A binder for this site on a YbjN domain-containing protein from Micromonosporaceae faces a mixed surface. Its strands and adjoining loops set aromatic and aliphatic side chains among acids and bases, so nonpolar patches must be covered without burying charges that have no partner. Here a nanobody was mutated in successive trials, each made on the best design so far, called the parent. All structures and binding outcomes were computed, and none was measured.

Target sequence: MAPLSVQGITTALDDRGDRYYVDEDGTVGGQWGKGMLTFDRMGEQGEILHVRVVAQRRLPADRLMEAYAFCNAWNHDKLLPKAYVHDTGQGDLILAGDITTDLEHGVAAPQLGVLLHAAIVTSAQFADEVADLP

Starting nanobody: QVQLVESGGGLVQAGGSLRLSCAASGSIFRFNYMGWYRQAPGKQRELVAAINSFGSTEYADSVKGRFTISRDNAKNTVYLQMNSLKPGDTAVYYCNLEPFRLGKFYDYWGQGTQVTVSS

The predicted pose of the binder on its target:
């Protein structure tokens, strides 16, 4: 068991053979399927793993009710990620999802690998389904 | 923190071409989405083209086949090659950078560059 760390995250991604980059603030990010994912640490001790997916496809603002209905159905039918709509105020909508995991007691490397795998697979599925909307 | 400087706008005859550039300076955001929006008088700002850090692109239907977005990550610069220009392309073109980060969605905007297409 070790505290959640950027190196723990990047090691798990390296073990998967995934491409990624690390930003100046330690955010790990990349593209999986039709989604852009970031992996962050939150909390006072960096103990909370936060994964966000942003679908590459944006919808026009006049499809707001459809975007809400899609996210509501997703949240009803799927465990991960928690889906939502962000209205940019510029005529387009971003569909996104979040996964938050409290690791205040640390995490073993194999368990972090399982957590990241689940986060990536479900988040990529979310973004791919957004890409497939009519 | 991040400054975006557009260049390459101007007056051009219909059927002509222009190449817009947008150079980003300041804090480097490796995971980002860069693009171009445009706004004609009396209209809402609309997406023209966008490109993510991995080269994946999106275009408005009205410009597909005529405009090409590209980026040079080493220079933090995005380009918009605009061919077969029409009077309806006349607008102020704004560069946008969204550093996808934890927390709020936010982005940076350039001051805009005028493109005028005469008939």

Residues are numbered sequentially along each chain, not by an antibody scheme.

## Trial 1: Y33→I

The CDR1 mutation Y33→I was predicted to improve binding and was kept. The tyrosine had lain against target M36 and R58, whereas isoleucine touched only M36. Nearby, binder F31 traded target G30 and M36 for T27 and V28. A compact aliphatic group may have suited the methionine while letting the loop settle differently.

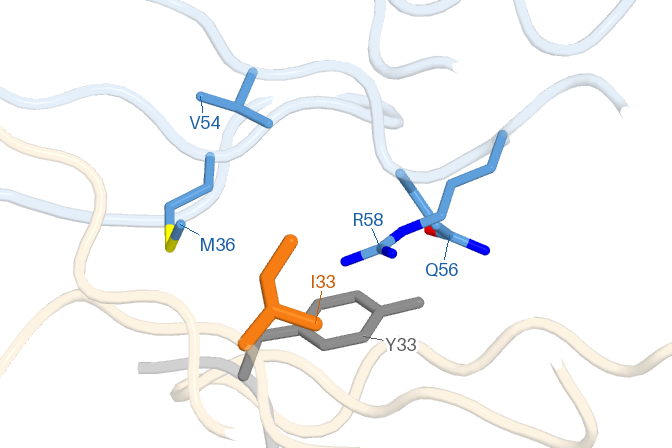
Y33→I beside target M36, V54, Q56 and R58, with the old side chain gray, the new one orange and target residues blue. The close-ups each come from a single predicted structure, whose polar contacts are dashed; a bond that most other predictions lack is treated as absent in the text.

## Trial 2: F29→Y

F29→Y, also in CDR1, came out far behind in the prediction and was dropped. Phenylalanine had rested on target D23 and T27. Tyrosine formed a hydrogen bond to D23, but the backbone of binder R30 lost its own bond to that residue, and binder F31 left target T38. The added hydroxyl apparently disturbed more than it contributed.

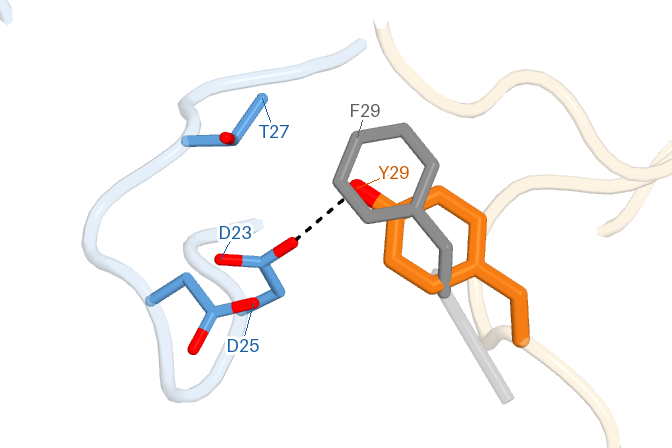
F29→Y with target D23, D25 and T27.

## Trial 3: N32→K/F100→Y

The predicted effect of N32→K/F100→Y was strongly negative, and the parent stayed. N32 in CDR1 had only grazed target M36, while F100 in CDR3 covered target M36 and V54. The variant could not be placed reliably, so its contacts were unknown. Either a charge or a hydroxyl could have been unwelcome at this nonpolar patch.

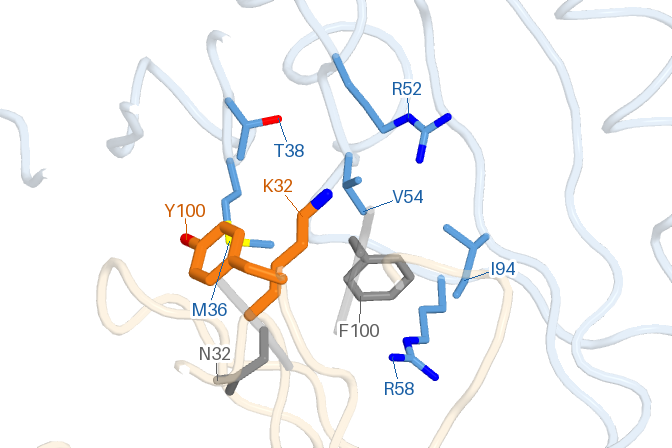
N32→K/F100→Y laid onto the parent's pose, near target M36, T38, V54 and I94.

## Trial 4: R30→Q/F54→N

R30→Q/F54→N was predicted to impair binding severely and was discarded. In the parent, R30 of CDR1 lay along target Y21 and D23, and F54 of CDR2 spanned target Y21, G30, Q31 and M36. No dependable pose emerged for the variant. Replacing a broad ring with a small amide was a plausible cause, although the mutations were not tested separately.

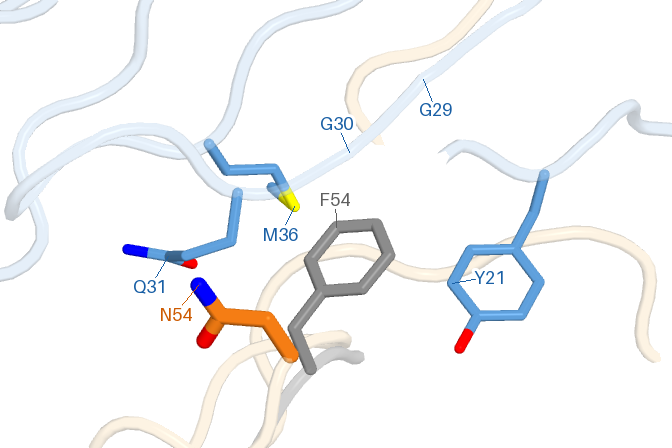
F54→N laid onto the parent's pose, with target Y21, G29, G30, Q31 and M36.

## Trial 5: F31→L/S56→K

With F31→L/S56→K, the design fell far behind in the prediction and was set aside. F31 in CDR1 had covered target Y21, T27, V28, G29 and T38, and S56 in CDR2 had hydrogen-bonded to target Q31 and Q56. The new binding geometry was uncertain. Leucine may have covered the strand less well than a flat ring, or lysine may have crowded the serine's place.

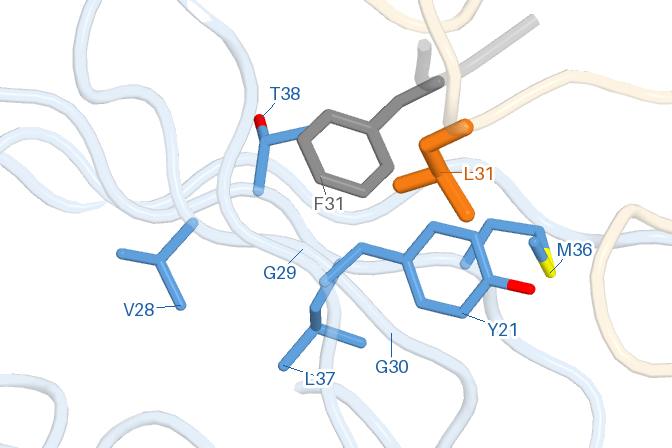
F31→L among target Y21, V28, G29, M36 and T38.

## Trial 6: N32→K

On its own, N32→K had a strongly negative predicted effect and was not kept. The asparagine had made only glancing contact with target M36, yet the lysine variant again lacked a reliable pose. This mutation was therefore enough to produce a setback like that of trial 3, perhaps because a long cation fitted poorly by the nonpolar patch or because asparagine helped shape CDR1.

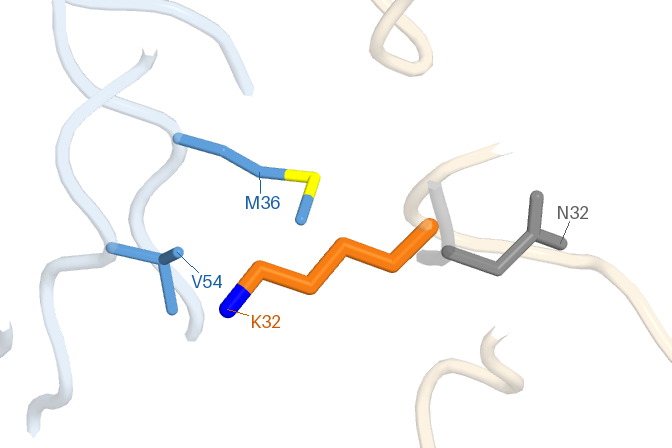
N32→K laid onto the parent's pose, beside target M36 and V54.

## Trial 7: E58→D

E58→D in CDR2 came out ahead in the prediction and entered the parent. Both acids lay against target R57, but aspartate also formed a hydrogen bond to the backbone of target R58. Binder L47 gained contact with that same arginine, while binder S56 lost its bond to target Q31. The shorter side chain probably held its carboxylate at a better distance from the main chain.

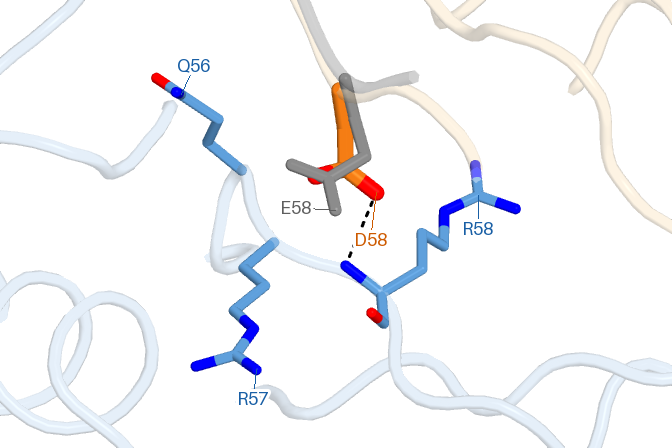
E58→D with target Q56, R57 and R58.

## Trial 8: R101→K/G103→R

The CDR3 pair R101→K/G103→R was predicted to improve binding and was carried forward. Lysine preserved the salt bridge to target D25, though the backbone bond from this position to target R52 disappeared. Where glycine had merely brushed R52, the new arginine extended along target M42 and H50 and paired with target D98. That salt bridge may have outweighed repulsion from nearby target K82, but neither mutation was isolated.

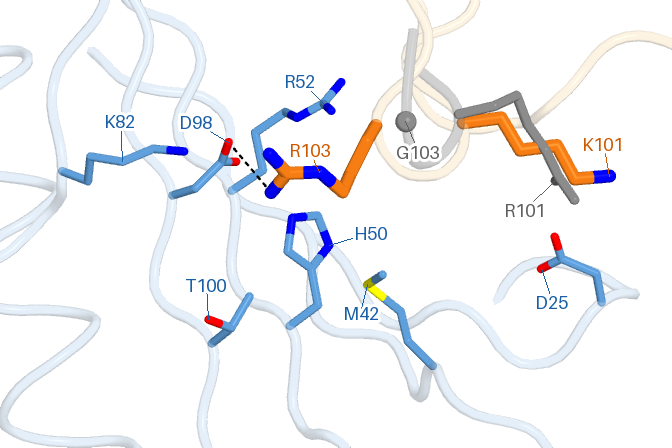
R101→K/G103→R with target D25, M42, H50, R52, K82 and D98.

## Trial 9: F54→K/R103→K

For F54→K/R103→K the predicted effect was sharply negative, and the parent was retained. The variant had no trustworthy placement. One lysine replaced the CDR2 ring that had covered target Y21 and M36, and the other replaced the CDR3 arginine paired with target D98. Burying a charge in place of the ring seemed the likelier penalty, although lysine's shorter reach at binder position 103 could also have mattered.

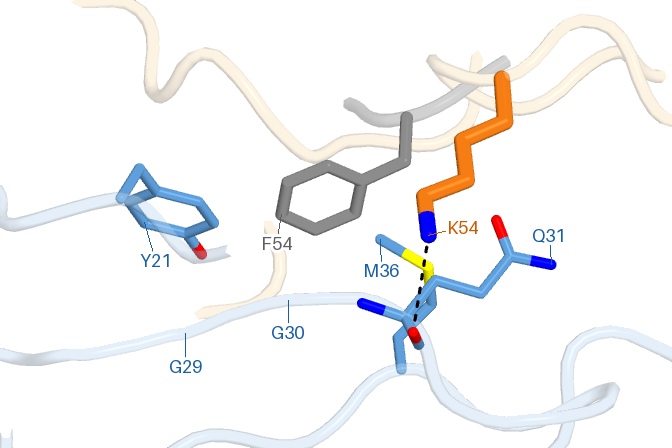
F54→K beside target Y21, G29, G30, Q31 and M36.

## Trial 10: L102→F/R103→L

L102→F/R103→L in CDR3 came out behind in the prediction and was dropped. The backbone of binder L102 had bonded to target R52, whereas F102 made no lasting contact. L103 took over that bond and still touched target M42, but could not pair with target D98. The pose shifted, and binder R30 lost its hold on target D23. Removing the charge near target K82 evidently did not offset these changes.

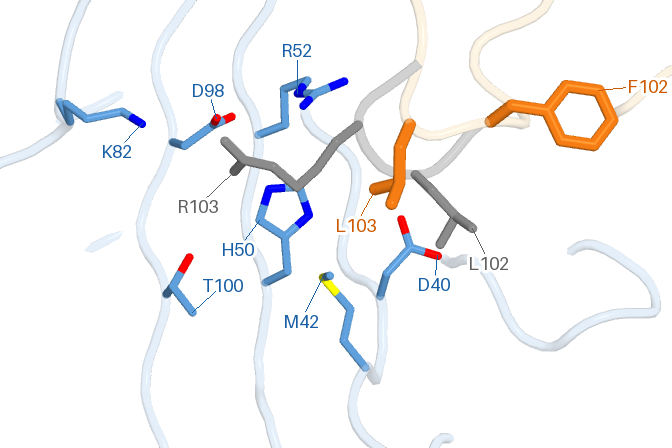
L102→F/R103→L with target M42, H50, R52, K82 and D98.

## Trial 11: K104→E/F105→Y

K104→E/F105→Y, further along CDR3, was predicted to impair binding greatly and was rejected. Lysine had scarcely reached target R52, and glutamate found no steady partner. F105 had nestled against target Y84, H86 and I94; tyrosine hydrogen-bonded to R52 and Y84 and stayed against H86, but lost I94. The cost may have come from poorer nonpolar contact or from the charge reversal next door.

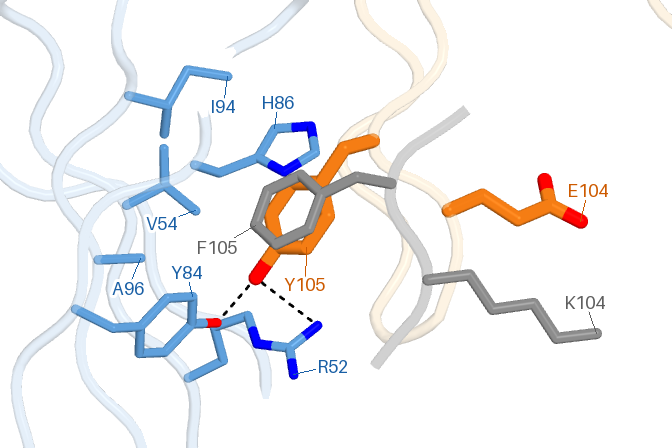
K104→E/F105→Y with target R52, Y84, H86 and I94.

## Trial 12: S56→A/F100→L

The predicted effect of S56→A/F100→L was positive, and both mutations were kept. In CDR2, alanine remained against target Q56 without the serine's hydrogen bond. In CDR3, leucine retained target M36 and V54 but no longer reached target I94. These contacts did not explain the gain, though they suggested that neither the hydroxyl nor the aromatic ring was essential.

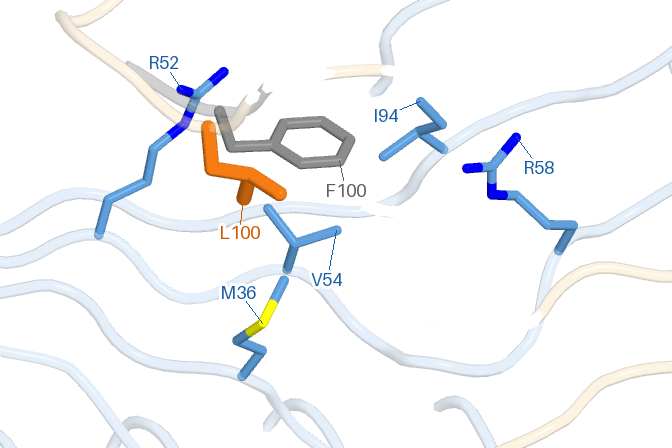
F100→L among target M36, R52, V54, R58 and I94.

## Trial 13: D107→H

D107→H in CDR3 left predicted binding essentially unchanged, so the parent stayed. Aspartate had no persistent contact with the target, while histidine leaned on target T88. Touching this loop at the edge of the site seemed to add little.

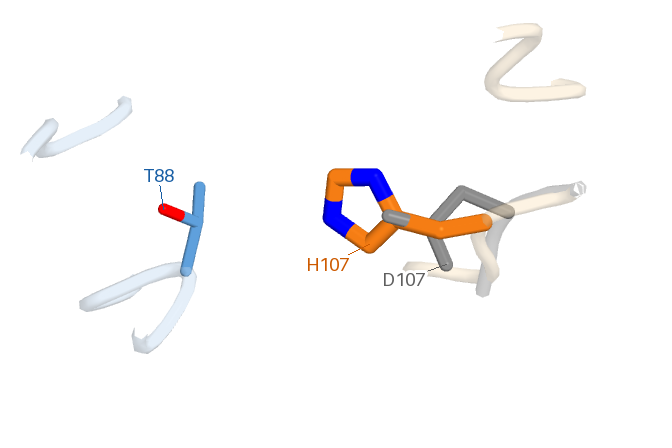
D107→H beside target T88.

## Trial 14: N52→K

The prediction put N52→K far behind the parent, and it was discarded. This CDR2 asparagine had hydrogen-bonded to target Q31 while lying against target M36. With lysine, no convincing pose was found. A short neutral amide probably met both the polar and the nonpolar neighbor in a way that a long charged chain could not.

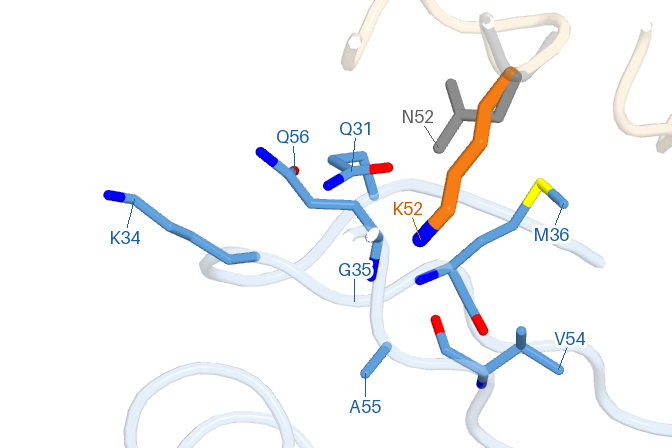
N52→K laid onto the parent's pose, near target Q31, K34, M36 and Q56.

## Trial 15: L102→I/K104→R

L102→I/K104→R came out ahead in the prediction and became the parent. Little changed at these CDR3 positions: isoleucine kept the backbone hydrogen bond to target R52, and arginine, like lysine, only skimmed that residue. Elsewhere, binder F105 gained target V54, and binder K101 lost its salt bridge to target D25. The loop may have adjusted favorably, but the contacts offered no clear explanation.

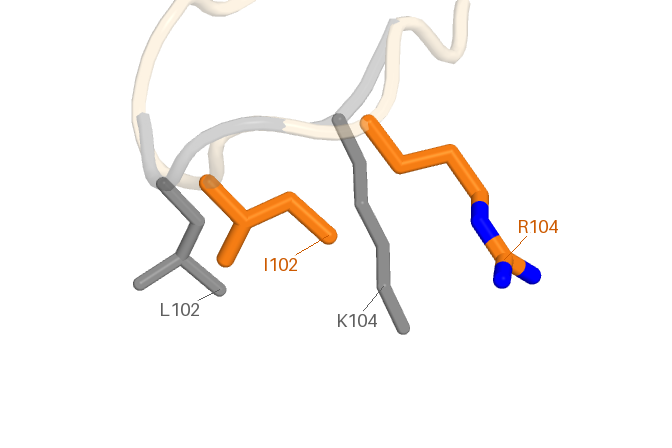
L102→I/K104→R, with no target residue close enough to be drawn.

## Trial 16: S53→L/E98→N

S53→L/E98→N had a strongly negative predicted effect and was not retained. In CDR2, leucine lost the serine's faint contact with target M36. In CDR3, asparagine gave up the glutamate's salt bridge to target R58 and only grazed target I94. Binder I33 and L100 also parted from M36. The missing ion pair was a reasonable suspect, although added bulk at binder position 53 may have contributed.

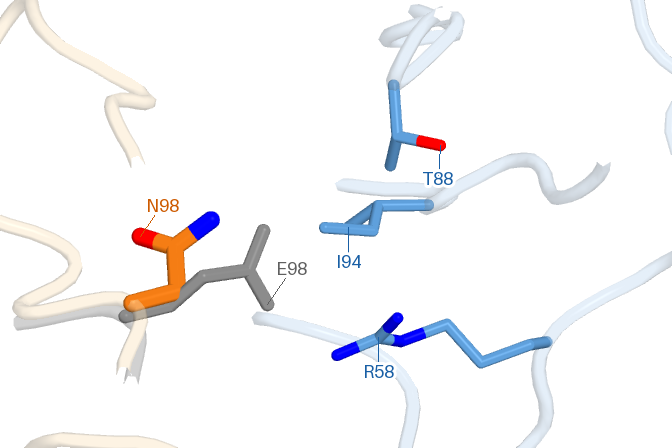
E98→N with target R58, T88 and I94.

## Trial 17: S53→A/F54→W

The CDR2 pair S53→A/F54→W was predicted to impair binding severely, leaving the parent in place. Alanine lost the light touch on target M36, while tryptophan met the same target residues as phenylalanine: Y21, G29, G30, Q31 and M36. In CDR3, K101 regained target D25 and a backbone bond to target R52, which R103 lost. These exchanges did not account for so large a drop; the bigger ring or the missing serine hydroxyl may have unsettled CDR2.

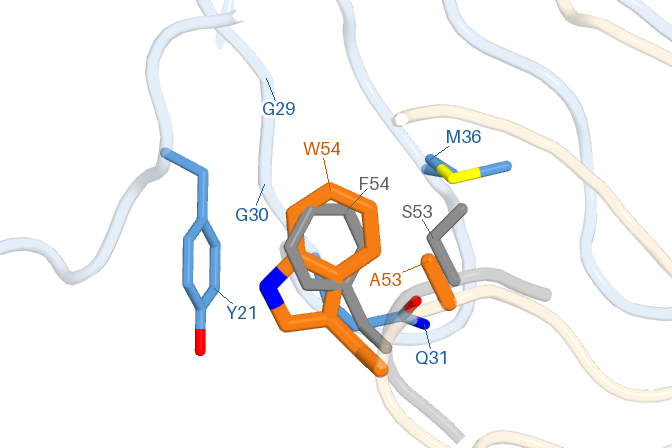
S53→A/F54→W with target Y21, G29, G30, Q31 and M36.

## Trial 18: N52→A/S53→L

With N52→A/S53→L in CDR2, the design came out far behind in the prediction and was dropped. Its position on the target could not be established. Alanine removed the amide that had bonded to target Q31, and leucine enlarged a residue that had hardly touched target M36. Either could have been responsible, since other variants altered at each position had also fared poorly.

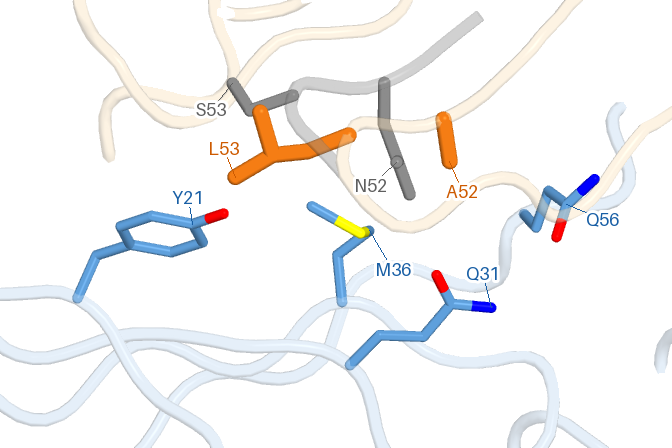
N52→A/S53→L near target Y21, Q31, M36 and Q56.

## The resulting design

The best design was that of trial 15, which stood far ahead of the starting nanobody in the prediction and had a confidently modelled interface. It carried Y33→I/S56→A/E58→D/F100→L/R101→K/L102→I/G103→R/K104→R.

Final nanobody: QVQLVESGGGLVQAGGSLRLSCAASGSIFRFNIMGWYRQAPGKQRELVAAINSFGATDYADSVKGRFTISRDNAKNTVYLQMNSLKPGDTAVYYCNLEPLKIRRFYDYWGQGTQVTVSS

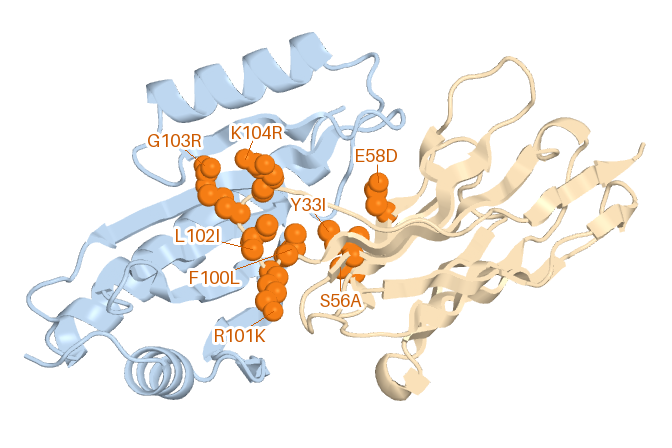
The whole final complex, with the target pale blue, the binder pale orange and side chains that differ from the start as orange spheres.

The predictions favored a binder that covered the target's strands with nonpolar groups of well-matched size. Phenylalanines at binder positions 31 and 54 lay over target Y21 and G29, and another at 105 met target V54, Y84, H86 and I94. Around target M36, the favored designs carried aliphatic residues at binder positions 33 and 100, though only the change at 33 was tested alone.

The preferred polar groups had specific partners. Binder N52 offered an amide to target Q31, binder D58 a short acid to the backbone of target R58, binder E98 a counter-charge to that arginine, and binder R103 a long cation to target D98. Framework Y37, never varied, hydrogen-bonded to target R58 and D92, while the binder's backbone engaged target D23 and R52.

The predictions argued most directly against lysine at binder positions 32 and 52 and tyrosine at 29. With the weaker evidence of paired mutations, they also discouraged replacing binder F31, S53, F54, E98, R103 or F105. A new hydrogen bond was no assurance of better predicted binding, particularly when it came at the expense of existing nonpolar contact.